Interviewer: The target is a bacterial cupin type-2 domain-containing protein, with this sequence: MNLKDYGKDPLTINIEDATLQNENFRTTLWTGDFFQVTLMSIPVGGDIGLEIHKDTDQFLRLEQGKGKVQMGDSEDNLSYEKEVGADDVVIVPSGKYHNITNIGDEPMKVYSIYAPPHHPNDTVHETQEDAIEDEGHEL

The starting design is an 81-residue minibinder: SAEAADRDREDRIIFPNVVRAGRIFLRVALRESGGDLEKVRAALYKFYRRFRYKFRDNPELSERFEALYAALLRAAEEALQ

Folding the sequences together gives this model.
Amino acid sequence: MNLKDYGKDPLTINIEDATLQNENFRTTLWTGDFFQVTLMSIPVGGDIGLEIHKDTDQFLRLEQGKGKVQMGDSEDNLSYEKEVGADDVVIVPSGKYHNITNIGDEPMKVYSIYAPPHHPNDTVHETQEDAIEDEGHEL
Amino acid sequence: SAEAADRDREDRIIFPNVVRAGRIFLRVALRESGGDLEKVRAALYKFYRRFRYKFRDNPELSERFEALYAALLRAAEEALQ
């Protein structure tokens, strides 16, 4: 399929196919008023990035790869740890520090849902470097 | 073993990605700082806080990570002199 932000139009897709097709670090797929779907591809040894979202819950599902999930109440104490693979779901409550690191030997392919939306619609980060650069601009 | 594979991954795969990320933080901060060293230091501290947990249980890599952070701070100071 053509990967772009289709919000706020009706959309029917195979989410596994879309997630596996995505080669960007982040591509927004559907941004509405109440939730946002994004696709991510994380290179071997890379990660999504340690973050906290005070106003958004996040649902993530792996379609490919092996991840190490770490969450906690501070950047220095991520006591919640789980290993995850294809078909596993990670639920991140608002206010929780979290990260997922690709500990496998292939790209980690993930889709996520933010409720409410977190990224601007039509956000594309080809690499994690692009995502870090956008953080620098937003200040 | 699973522990040996984890240790090898941290050293050969994860740490190099963290080095790359640190260099990106420095480059972006220098570009966006308007010559303000304190803004660059703040960005590098953000990098430090985001990544130090990855090596908490690996004393050798934790020491190398501290050295990386110190080197990035020195590079920032040199770039803005």

Where do the two meet?

Designer: The binder's first helix runs from target loop residues V44, G45 and I103 to a target helix bearing E129, I132, E133 and H137. Its second helix faces target L50, Q70 and N99, amid the acidic D47, E75, D76 and E135. All structures and changes in binding here are predictions, not measurements.

Interviewer: We compare each candidate with the reference, the best design so far. What does I24R do?

Designer: Binder I24, in the first helix, rests against target E129 and I132. The candidate is a poorer predicted binder. It has no reliable pose, but arginine probably suits the nonpolar I132 badly, even with a glutamate nearby.

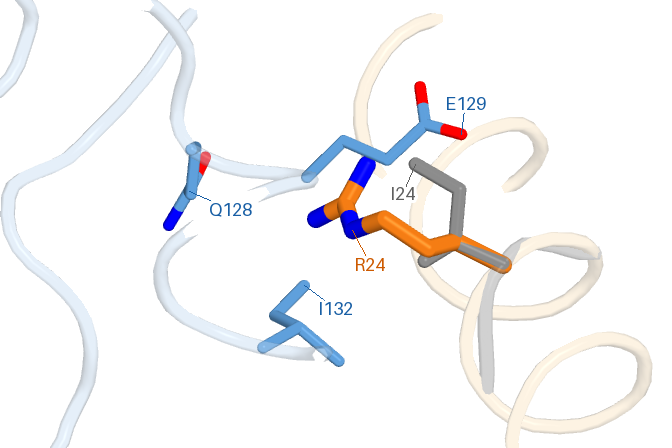
I24R, overlaid on the earlier pose, by target Q128, E129 and I132, with the old side chain gray, the new one orange and target residues blue. Here and below, any dashes link polar atoms that lie close in one sampled model; the text goes by what most predictions agree on, which may be fewer bonds.

Interviewer: What about I14V with R27V?

Designer: In the first helix, I14 grazes target G45 and T101, while R27 forms a salt bridge with target E129. The pair is computed to be very unfavorable, and its placement is uncertain. Losing the bridge may matter, but the two effects cannot be separated.

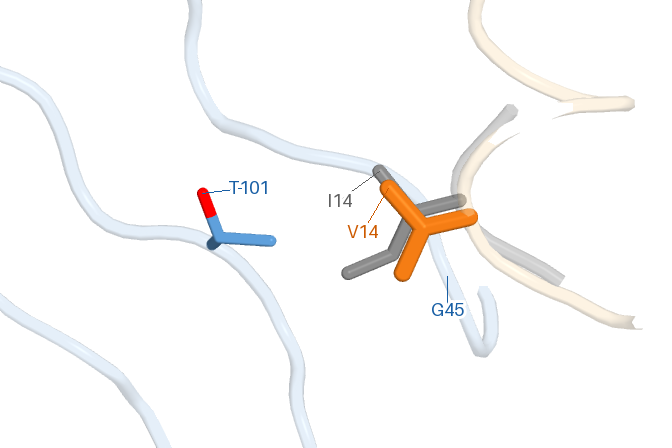
I14V beside target G45 and T101.

Interviewer: And Y53N, in the second helix?

Designer: Y53 lies against target L50, Q70 and L78 and hydrogen-bonds to Q70 and N99. The mutation is predicted to be very harmful. No dependable pose emerges, though asparagine is presumably too short to replace both the ring's packing and the hydroxyl's reach.

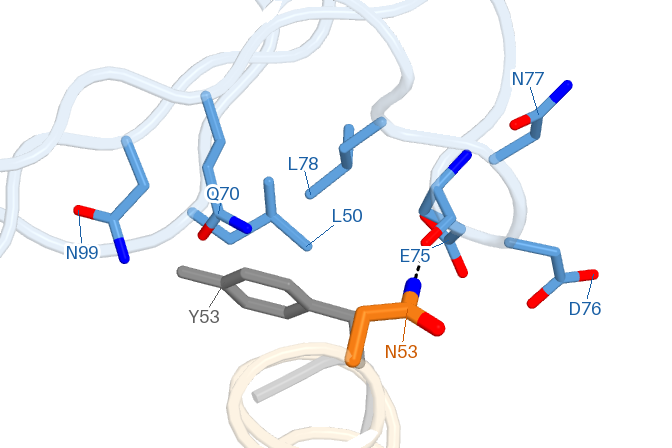
Y53N among target L50, Q70, L78 and N99.

Interviewer: How do R9M and F25I fare together?

Designer: In the first helix, R9 touches target I103 and hydrogen-bonds to its backbone, and F25 meets target I132. This is a much poorer predicted binder, with no settled pose. Methionine cannot donate that hydrogen bond and isoleucine lacks the ring's broad face, so either could be responsible.

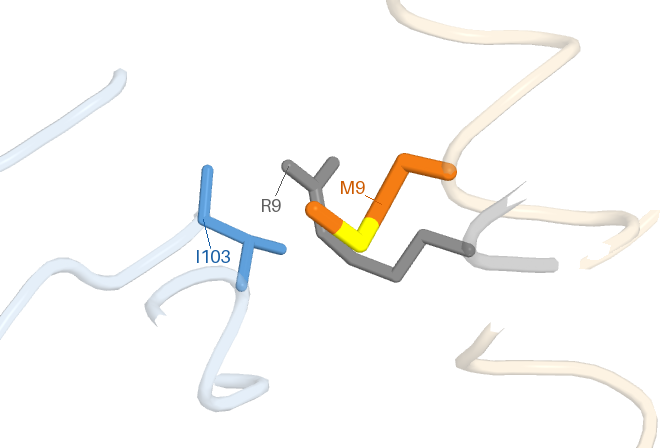
R9M next to target I103.

Interviewer: What happens with R49N?

Designer: R49, in the second helix, forms salt bridges with target E75 and D76. The change is computed to be unfavorable. The new contacts are uncertain, but a short, neutral side chain would likely lose the attraction to this acidic loop.

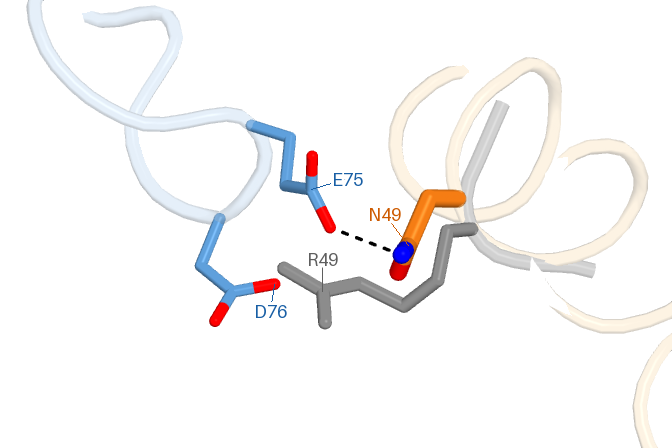
R49N facing target E75 and D76.

Interviewer: And I24N?

Designer: This again replaces the isoleucine lying on target E129 and I132, and gives a far poorer predicted binder. With no trustworthy pose, I can only infer that a polar group is a bad substitute for hydrocarbon here.

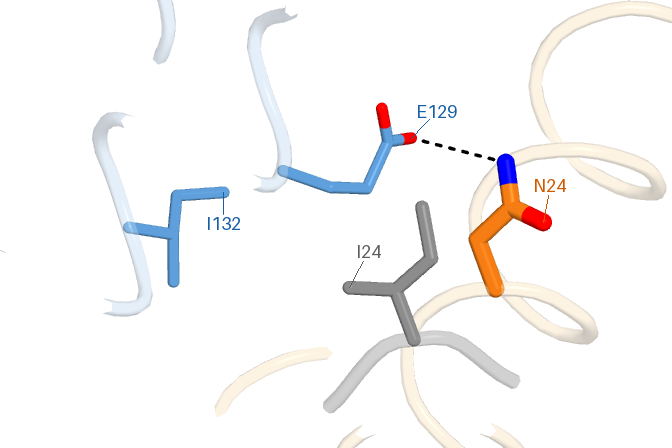
I24N beside target E129 and I132.

Interviewer: What does E32H do?

Designer: E32, late in the first helix, hydrogen-bonds to target H137. The mutation is predicted to be helpful and enters the reference. H32 now rests against H137, and removing a negative charge near an acidic helix may also help. Elsewhere, binder R7 and E10 gain salt bridges with target E81 and K68, while contacts with target I103 and V44 drop away, so the cause may not be purely local.

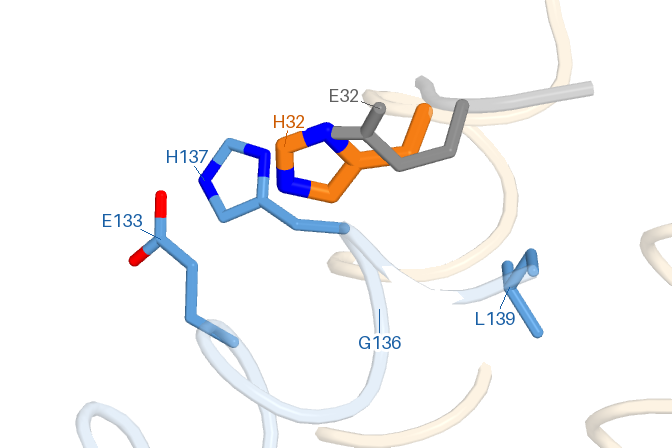
E32H with target E133, G136, H137 and L139.

Interviewer: How about R50L?

Designer: Binder R50, in the second helix, pairs with target E135. Replacing it is computed to be strongly unfavorable. The leucine touches target L50 but cannot form a salt bridge, and the bridges from binder R7 and E10 also disappear. Nonpolar contact apparently cannot substitute for charge here.

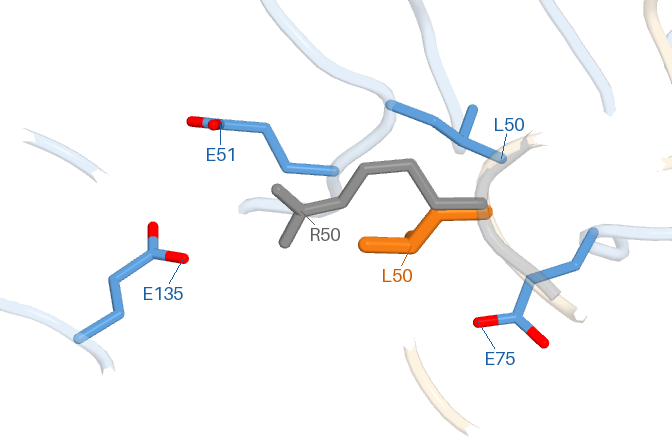
R50L among target L50, E51, E75 and E135.

Interviewer: And A43F, on the same helix?

Designer: A43 contacts only target L139. The candidate is a better predicted binder and becomes the reference. F43 spans target I132, E135, G136 and L139, probably filling space that alanine leaves empty. Binder H32 and K39 also reach target L139, and binder K46 pairs with target E135, though binder R31 loses its bridge to target E129.

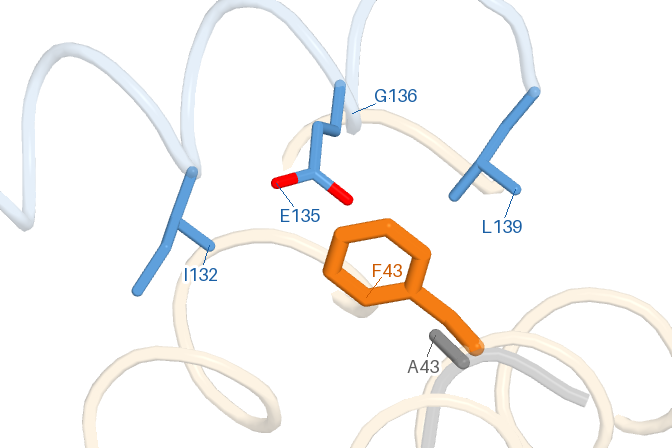
A43F with target I132, E135, G136 and L139.

Interviewer: What comes of I13E?

Designer: In the current reference, I13 in the first helix sits against target V44. The mutation is predicted to be very harmful. Glutamate finds no lasting partner, which suggests that this loop needs a nonpolar neighbor.

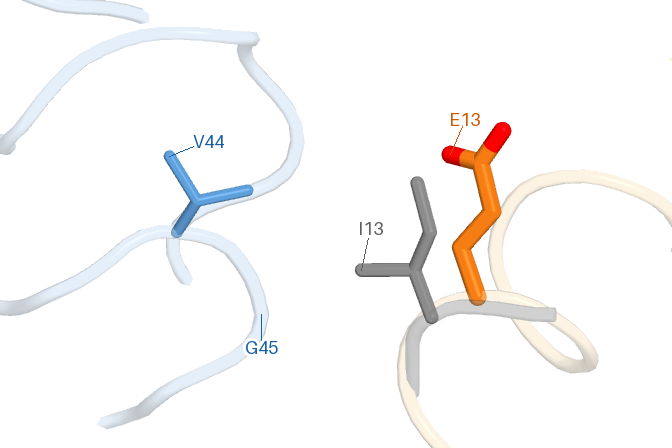
I13E near target V44 and G45.

Interviewer: What about H32Y?

Designer: H32 by now touches target E133, G136, H137 and L139, and hydrogen-bonds to E133. The swap is predicted to be harmless, with no real gain, so histidine stays. Tyrosine keeps those contacts and adds a hydrogen bond to H137. Either polar ring seems to fit.

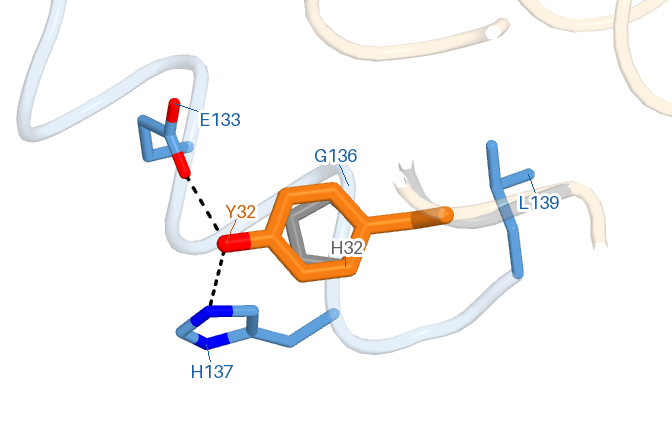
H32Y among target E133, G136, H137 and L139.

Interviewer: And F25Y with F51Y?

Designer: F25 leans on target I132, while F51, in the second helix, only brushes target D47. The pair is computed to be favorable, and both join the reference. Y25 still meets I132, Y51 lightly touches target D47 and Q128, and binder R50 gains a salt bridge to target E51 and a hydrogen bond to target L50's backbone. The hydroxyls may suit these polar surroundings, but neither mutation can be credited alone.

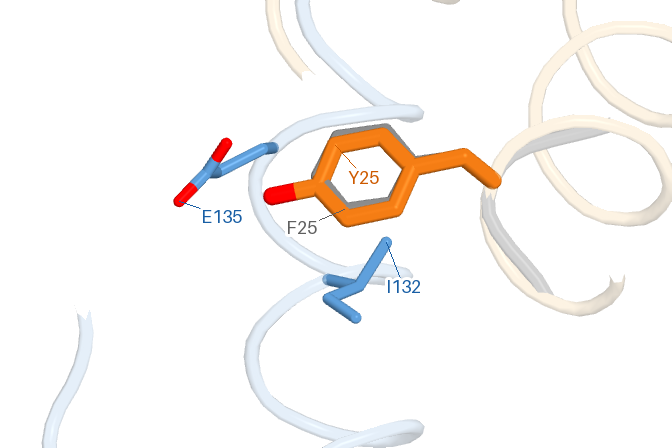
F25Y beside target I132 and E135.

Interviewer: What does D57R do?

Designer: D57 sits in a binder loop without a consistent target partner. The mutation is computed to be neutral and is not kept. Arginine forms a salt bridge with target E81, but a pair at the rim may be too exposed to water to add much.

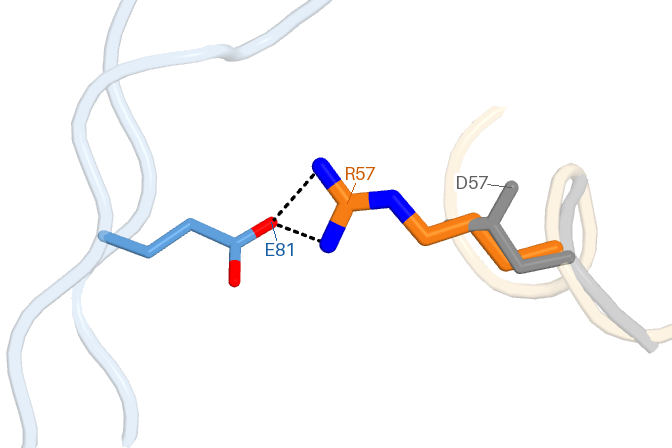
D57R near target E81.

Interviewer: How does I24V fare?

Designer: I24 still lies on target E129 and I132. Shortening it is predicted to be harmless but no improvement, so the reference keeps isoleucine. Valine holds both contacts. Taken with arginine and asparagine, this suggests that nonpolar character matters more than exact size.

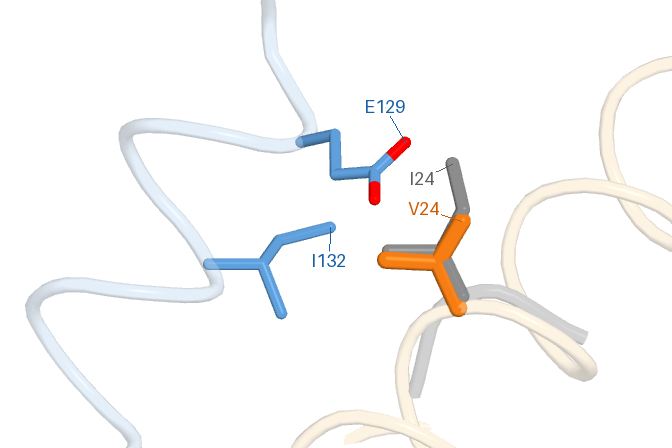
I24V next to target E129 and I132.

Interviewer: And Y25V with A29W?

Designer: In the first helix, Y25 contacts target I132 and A29 just reaches target L139. The result is a much poorer predicted binder. V25 still touches I132 and W29 meets target G136, but binder R9 loses its hold on target I103. The missing ring, the added bulk or both might shift the helix.

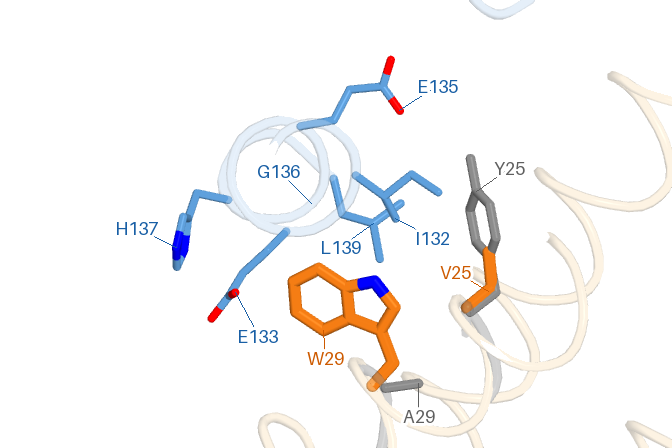
A29W and Y25V with target I132, G136, H137 and L139.

Interviewer: What about A21L?

Designer: A21, in the first helix, makes no persistent target contact. The mutation is predicted to be helpful and is carried forward. Leucine reaches target Q128, and binder Y51 now rests on and hydrogen-bonds to target D47. The larger side chain plausibly fills a gap and steadies that tyrosine.

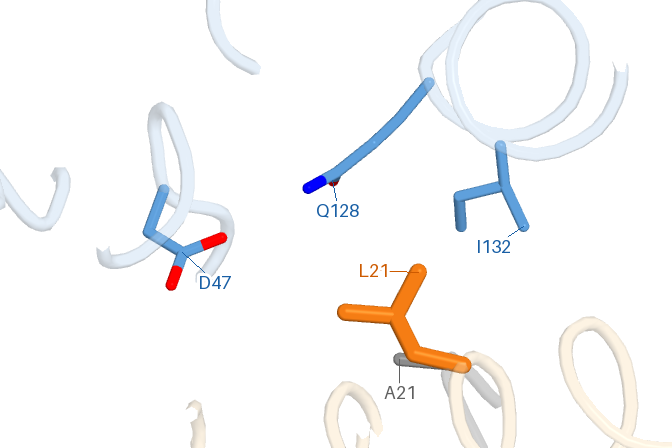
A21L among target D47, Q128 and I132.

Interviewer: Which candidate ranks highest overall?

Designer: The one combining A21L, F25Y, E32H, A43F and F51Y. It is a far better predicted binder than the start, with a confidently modelled interface: SAEAADRDREDRIIFPNVVRLGRIYLRVALRHSGGDLEKVRAFLYKFYRRYRYKFRDNPELSERFEALYAALLRAAEEALQ

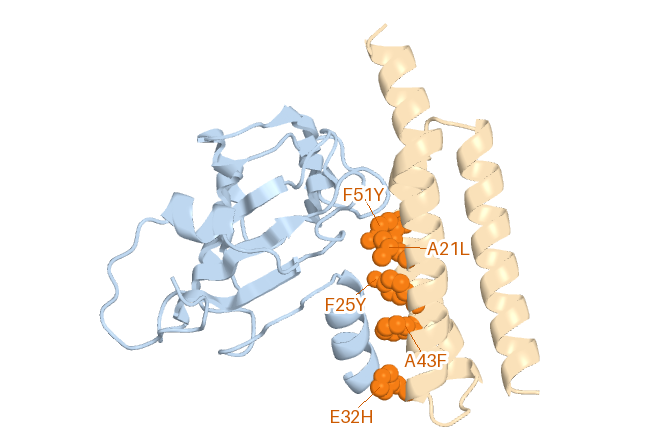
The final complex, with the target pale blue, the binder pale orange and side chains that differ from the start as orange spheres.

Interviewer: So what does this target want from a binder?

Designer: The predictions favor close packing along the target's stretch from Q128 to L139. On the binder, that means leucine at 21, isoleucine or valine at 24, histidine or tyrosine at 32, and phenylalanine at 43. Tyrosines at 25 and 51 are favored as a pair. Elsewhere, the predictions support a nonpolar residue at 13 for target V44, and tyrosine at 53 for both packing and hydrogen bonds.

They also favor arginines at binder 49 and 50, facing the target's acidic residues, and possibly at 9 and 27, which change only alongside other mutations. They argue against removing those charges, putting polar side chains at 13 or 24, shrinking 53, or combining a small residue at 25 with a bulky one at 29. An extra salt bridge or hydrogen bond does not by itself ensure better predicted binding.